Biochemist: The target is a hydrogenase maturation protease from Candidatus Aenigmatarchaeota archaeon.

Target sequence: MKAVMSIGNPIKSDDNIGNIILDKLDVKDIIKIKAWVTPENFIKNLKDYDEIIILDALKFGGKIGEVKIFELNEIKDVLLSTHSIPADLLKRFLPDSKIKIIGIQPKNIDFGEELSEELENKIEEIIEKVTLFLKQ

Starting minibinder: SKLKGKTEKEFREYVKEMIKIVKEYAEEKGKKIPEYFDDEKFIQVALKGWREYKESKVKEPLFIILLLKQFMRMLEEAEEEDKKENQ

A model of the two together, with the target as the first chain:
């Protein structure tokens, strides 16, 4: 059982991409957690899980909408300058954790309630790539 | 770390260390801590979340991620307030 957690801010344009993809995923045996909108929900619907996967907008120098998988220990902080938690901070507090990050390259993370048009046009491609990884 | 097993006093010390580490990280990256960031306010938010966490089935890595997210969120809010005061 995998816990897939999105951490993006819904009002920061492409920072919301993880939340959108998480809602659209149709994969068995995953727990969906949208951390920005349910940060205090520690009760009720959490099943047991043995792996945490973060689904987030990451600036890793890819093409817009490119999907890349990282292990937390492999990420350099310069590539994670978004409104999300810097990976180097996560590493300092979770040094022994085996957390994977599904990174999606954003175009725009400034204030805004809509995805950039370029990223929105790639939603189906992104869903397909994320689905393939989660089924491995 | 086994945060569920700590006393309230021990958890406060953990949060103080987290604040110290995040501030040092920000300075290392050339960012100044906003004037309006209130350490004690974050500590109280963390204590509230921790009390709920102790009664939950949530595992520690997830709790730490959510706690850091709340800290970064409060830091961003304080940064925005600093910009308004300097305009």
């Amino acid at each position: 059982m995998k816990a897939v957690m999105s951490i993006g801010n819904p009002i920061k344009s492409d920072d919301n991409i993880g939340n959108i993809i998480l809602d659209k995923l149709d994969v068995k045996d995953i727990i969906k957690i949208k951390a920005w909108v349910t940060p205090e929900n520690f009760i009720k619907n959490l099943k047991d899980y043995d792996e945490i996967i973060i689904l987030d907008a990451l600036k890793f120098g890819g093409k817009i909408g490119e999907v890349k998988i990282f292990e937390l220990n492999e990420i350099k902080d310069v590539l994670l300058s978004t409104h999300s938690i810097p990976a180097d901070l996560l590493k300092r507090f979770l040094p022994d954790s085996k957390i994977k990050i599904i990174g999606i390259q954003p175009k725009n993370i400034d204030f805004g309630e809509e995805l950039s048009e370029e990223l929105e046009n790639k939603i189906e491609e992104i869903i397909e790539k994320v689905t393939l990884f989660l089924k491995q | 770390s086994k945060l569920k097993g700590k006393t309230e006093k021990e958890f406060r010390e953990y949060v103080k260390e987290m604040i110290k580490i995040v501030k040092e990280y920000a300075e290392e990256k050339g960012k100044k801590i906003p004037e309006y960031f209130d350490d004690e306010k974050f500590i109280q938010v963390a204590l509230k979340g921790w009390r709920e966490y102790k009664e939950s089935k949530v595992k520690e890595p997830l709790f730490i991620i959510l706690l850091l997210k709340q800290f970064m969120r409060m830091l961003e809010e304080a940064e925005e307030e600093d910009k308004k005061e300097n305009q």

Structural biologist: Every structure, gain, loss and tie here is a computational estimate, not a measurement.

Biochemist: I can only afford mutations that improve binding. Does Y53→R/I64→F/R73→L in the binder qualify?

Structural biologist: No, predicted binding falls sharply. In helix 3, I64 originally touches target F93 and L94, and R73 lies against target W36; Y53 in helix 2 has no steady partner. The variant has no reliable pose, so the cause is unclear.

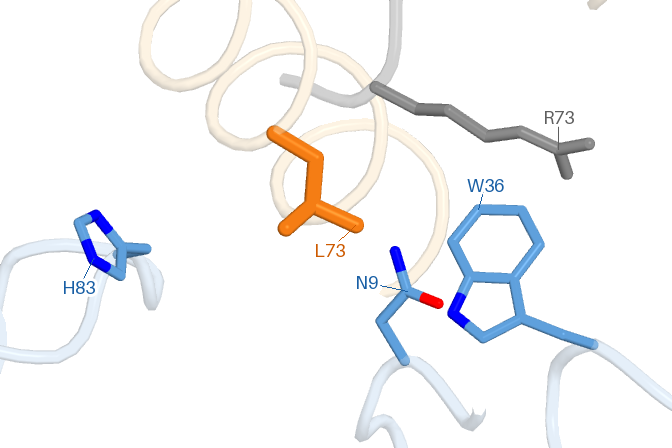
R73→L near target N9, W36 and H83, with the old side chain gray, the new orange and target residues blue. These views use one predicted model apiece and draw its polar contacts as dashes; the text follows the consensus of the predictions, so the two can differ.

Biochemist: Does K59→L/I64→H/L68→Q bind more tightly or more loosely?

Structural biologist: Far more loosely, by prediction, and it cannot be placed with confidence. Loop residue K59 normally hydrogen-bonds with target Y49, while I64 and L68 cover a greasy patch around target F93. Polar replacements probably suit that patch poorly.

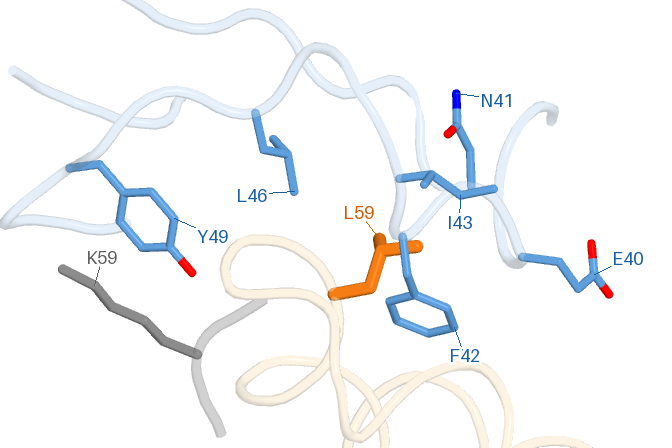
K59→L, overlaid on the earlier pose, near target I43, L46 and Y49.

Biochemist: How does I21→E/P61→L compare with the starting design?

Structural biologist: It is expected to fall far short, with no dependable pose. I21 in helix 1 rests on target F93, an awkward neighbor for a charge. P61 in helix 3 only grazes the target.

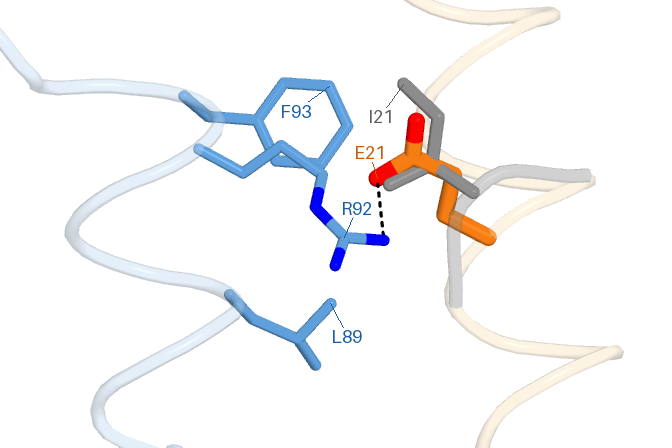
I21→E near target L89, R92 and F93.

Biochemist: Is M18→I/K59→Y/K69→F worth paying for?

Structural biologist: No, computed binding drops steeply. Position 18 in helix 1 keeps target F93. Tyrosine 59 reaches target D50 and I52 but loses the hydrogen bonds to Y49, and phenylalanine 69 in helix 3 loses target I85. Either loss could contribute.

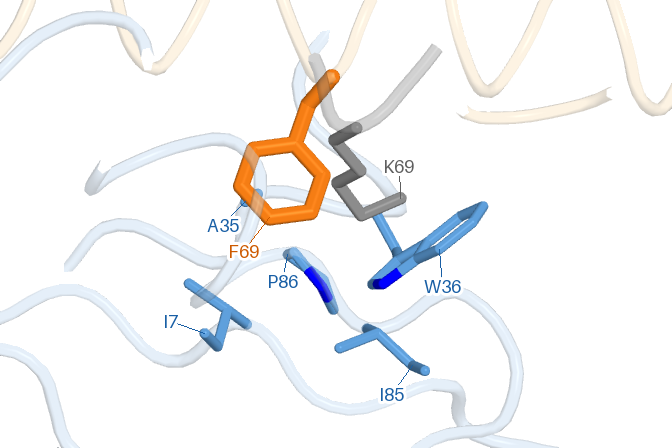
K69→F near target I7, A35, W36 and I85.

Biochemist: Tighter or looser with E52→F/Y53→F?

Structural biologist: Tighter in the model, so this becomes the current lead. In helix 2, E52 only brushes target E40, whereas phenylalanine lies against E40 and K44. F53 lightly touches target I43, which binder S56 and L66 now also meet, and K59 gains a salt bridge to target D48. Replacing an acid beside an acid with a broad nonpolar ring plausibly helps, though neither mutation is isolated.

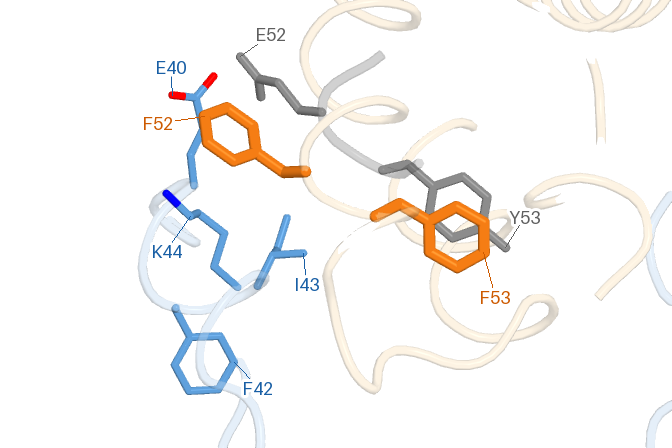
E52→F/Y53→F near target E40, I43 and K44.

Biochemist: Evaluate V45→I/G49→R against the current lead.

Structural biologist: Predicted binding is about level, so neither is kept. Both helix 2 positions start without steady contacts. Arginine hydrogen-bonds to target T38 and leans on E40, which isoleucine skims. However, binder S56 and L66 lose target I43, perhaps offsetting the gain.

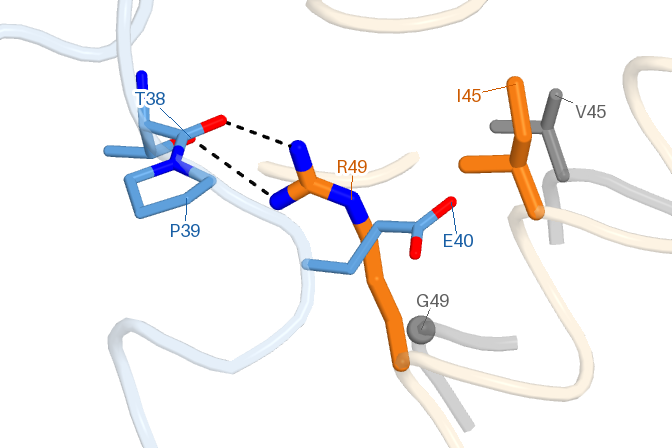
V45→I/G49→R near target T38, P39 and E40.

Biochemist: Does K59→I/L62→V earn a place?

Structural biologist: No, modelled binding is much weaker. Isoleucine 59 gives up the salt bridge to target D48 and the hydrogen bonds with Y49. In helix 3, the shorter valine 62 trades target I33 for I52. Losing the loop's polar attachments may be costly.

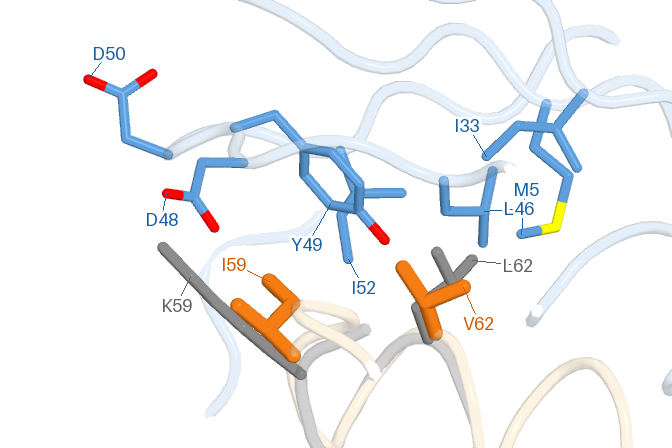
K59→I/L62→V near target I33, D48, Y49 and I52.

Biochemist: Which way does K29→Q/L68→I move binding?

Structural biologist: Strongly downward, the prediction says. Position 29 in helix 1 has no steady partner either way. Isoleucine 68 keeps target I85 and F93 but exchanges L90 for L89. Branching near the backbone may fit poorly, though that small shift hardly explains so large a drop.

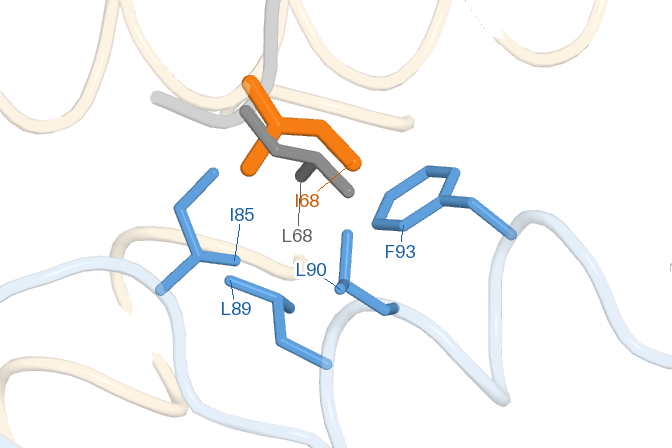
L68→I near target I85, L89, L90 and F93.

Biochemist: How does V22→L/E55→K/I64→P measure up?

Structural biologist: It is predicted to do far worse, with no trustworthy pose. In the current lead, V22 in helix 1 meets target L89, and E55 in helix 2 has no steady contact. Proline at 64 could distort helix 3 where it faces target F93 and L94.

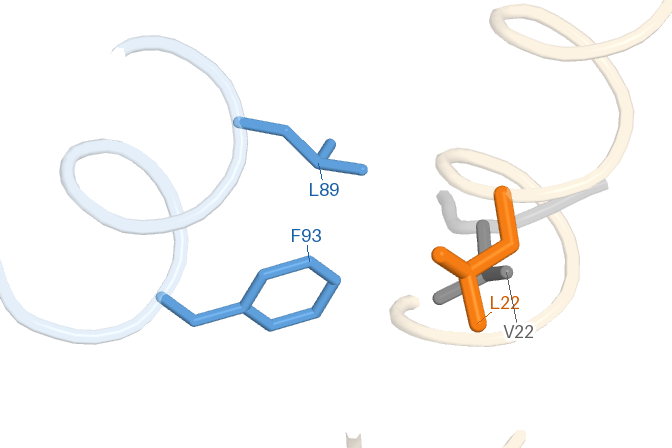
V22→L near target L89 and F93.

Biochemist: Would S56→H/L66→G justify the expense?

Structural biologist: No, expected binding plunges. S56 in the loop touches target I43, and L66 in helix 3 touches target A35 and I43. Neither replacement holds a contact, and binder I64 loses target F93. Glycine removes nonpolar surface and may also loosen the helix.

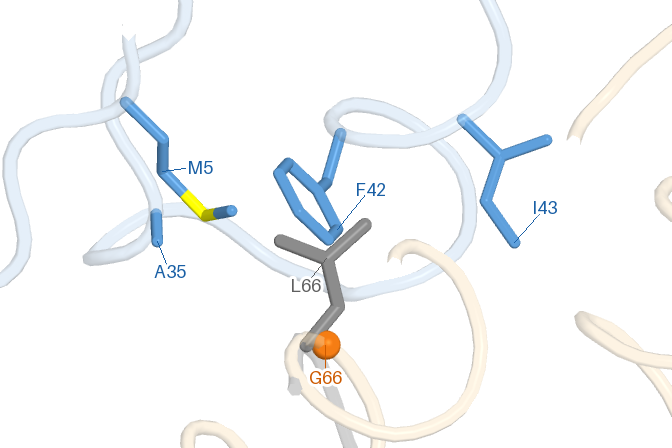
L66→G near target M5, A35, F42 and I43.

Biochemist: Is the grip stronger or weaker with K48→R/L62→I/I64→Y?

Structural biologist: Much weaker, as modelled. Arginine 48 in helix 2 preserves lysine's salt bridge to target E40. Isoleucine 62 swaps target I33 for I52, and tyrosine 64 loses target F93. Binder K69 and M72 shed contacts too, suggesting helix 3 sits less well.

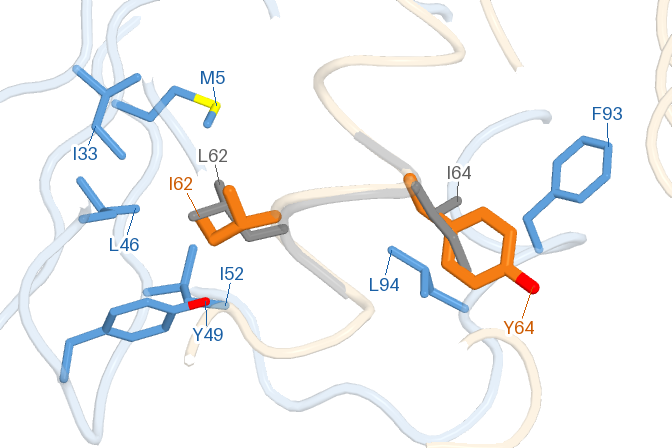
L62→I/I64→Y near target I33, I52, F93 and L94.

Biochemist: Assess I65→V/E76→N.

Structural biologist: It likely trails the current lead in predicted binding. Both lie in helix 3. The smaller valine keeps target M5 but no longer reaches L94, and asparagine loses glutamate's hydrogen bond to target N9. Both may simply be too short.

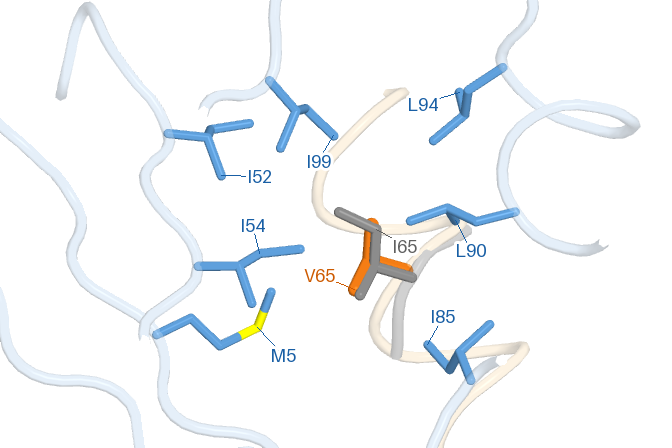
I65→V near target M5, L90 and L94.

Biochemist: Does F52→N/I65→L/L68→I make the budget?

Structural biologist: No, computed binding declines. Asparagine 52 retains target K44 but loses E40. Leucine 65 moves from target L94 toward I54 and L90, and isoleucine 68 loses target I85. The blame cannot be divided among them.

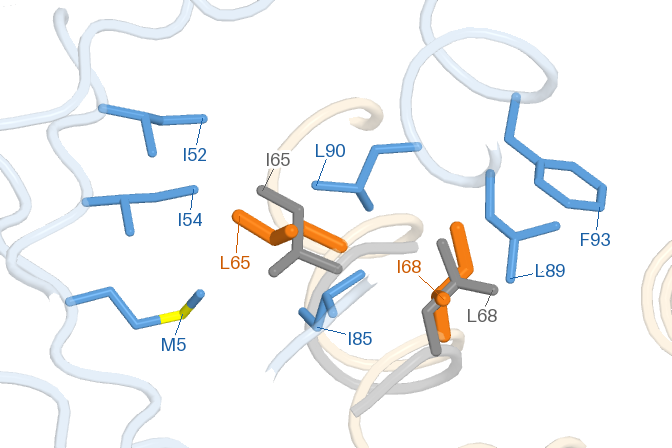
I65→L/L68→I near target M5, I54, I85 and L90.

Biochemist: Does V22→A/K29→R/L62→W tighten or loosen binding?

Structural biologist: The model says it loosens, despite new contacts. Alanine 22 still meets target L89, arginine 29 pairs with target D88, and tryptophan 62 extends to target A3, L46 and I52. But binder E28 loses its salt bridge to target R92, and K59's backbone loses its hydrogen bond to target Y49. The bulky ring may displace the loop.

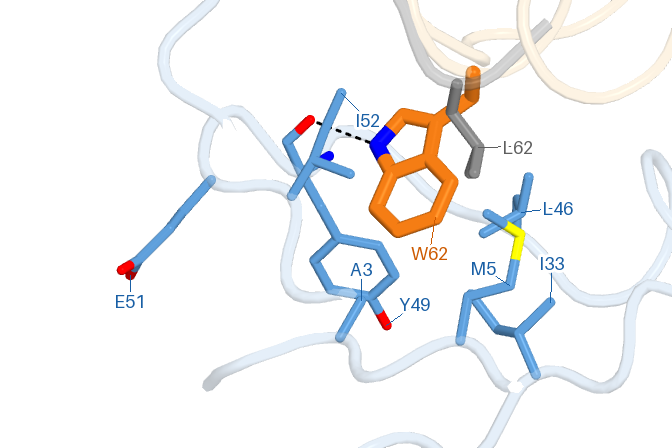
L62→W near target A3, M5, L46, Y49 and I52.

Biochemist: Where does L62→G/K69→R/E76→D stand?

Structural biologist: Below the current lead, by prediction. Glycine 62 all but abandons the nonpolar site formed by target M5, I33 and Y49, and the shorter aspartate 76 loses the hydrogen bond to target N9. Arginine 69 reproduces lysine's contacts, including a hydrogen bond to target I7's backbone, so it seems the least likely cause.

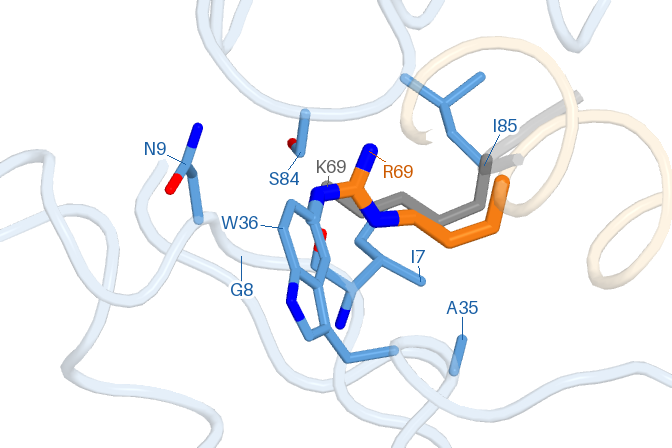
K69→R near target I7, A35, W36 and I85.

Biochemist: Should I spend on G49→R/K69→A/F71→L?

Structural biologist: Yes, predicted binding rises, and this is now the current lead. Arginine 49 again hydrogen-bonds to target T38 and lies along E40. Alanine 69 keeps only target A35, while position 71 in helix 3 has no steady contact before or after. Removing a charge from among target I7, W36 and I85 might help, but no mutation can claim sole credit, especially as G49→R with V45→I only tied.

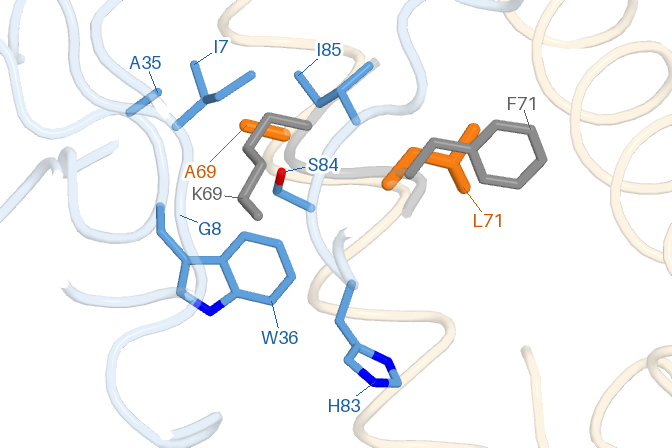
K69→A/F71→L with target I7, A35, W36 and I85.

Biochemist: More tightly or more loosely with R49→K/I64→W?

Structural biologist: Far more loosely in the calculation, without a credible pose. Lysine may not reproduce arginine's hydrogen bonds to target T38, and tryptophan may be too large for I64's place beside target L94.

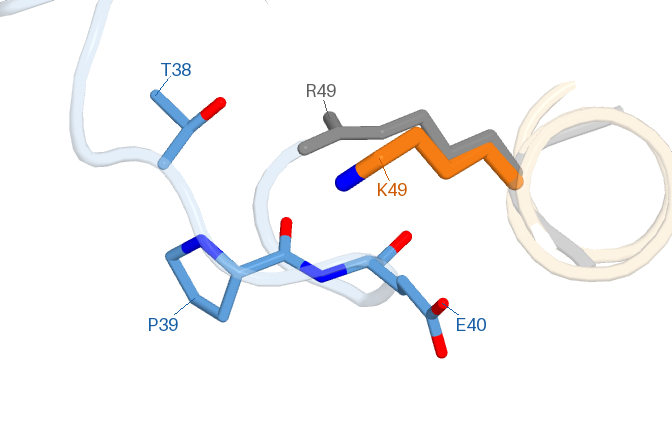
R49→K, overlaid on the earlier pose, near target T38, P39 and E40.

Biochemist: Weigh R49→G/L68→I against the current lead.

Structural biologist: It is expected to bind less well. Glycine forfeits the hydrogen bonds to target T38, while isoleucine 68 retains target I85 and F93. That fits a useful role for arginine, though L68→I also appears in earlier weaker candidates.

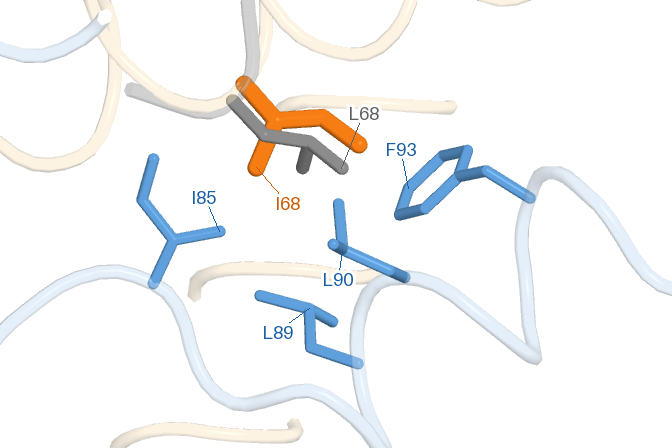
L68→I near target I85, L89, L90 and F93.

Biochemist: Does F53→M/K59→R qualify?

Structural biologist: No, predicted binding falls a long way. F53 normally rests on target I43, and K59 bonds with target Y49. These substitutions look mild, but no convincing pose emerges to explain the drop.

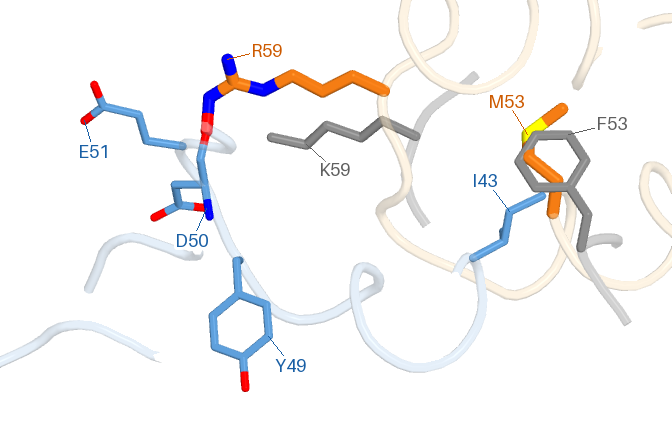
F53→M/K59→R near target I43, Y49 and D50.

Biochemist: Which design is best overall?

Structural biologist: The one combining E52→F/Y53→F with G49→R/K69→A/F71→L. It is predicted to bind far better than the start, with a confidently modelled interface.

Its sequence: SKLKGKTEKEFREYVKEMIKIVKEYAEEKGKKIPEYFDDEKFIQVALKRWRFFKESKVKEPLFIILLLAQLMRMLEEAEEEDKKENQ

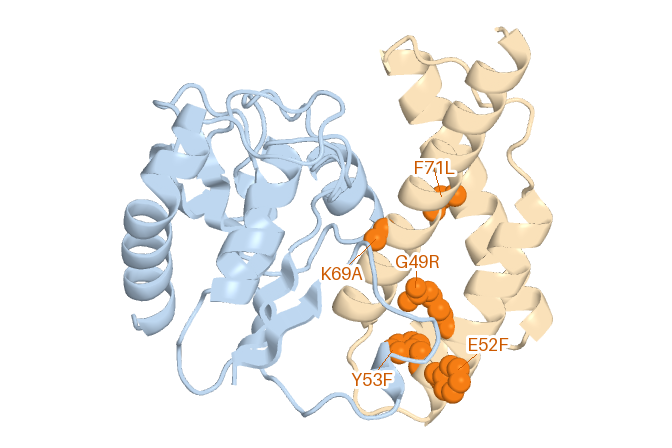
The final complex, with the target pale blue, the binder pale orange and changed side chains as orange spheres.

Biochemist: What does this target want from a binder?

Structural biologist: The predictions favor a nonpolar core, with binder L62, I64, I65, L66 and L68 covering target M5, I33, A35, I85, F93 and L94. Helix 1 adds M18, I21, V22 and Y25 around target L89 and F93. Helix 2 does best with phenylalanines at 52 and 53, against target E40, I43 and K44, and a small alanine is accommodated at 69. Polar anchors complete the interface: binder R49 to target T38, K59 to Y49, R73 to W36, and E76 to N9 and K12.

They disfavor polar residues, glycine or proline in the core, large aromatics at 62 or 64, isoleucine at 68, shortening E76 and replacing K59. Since every candidate changes several residues, these preferences remain inferences.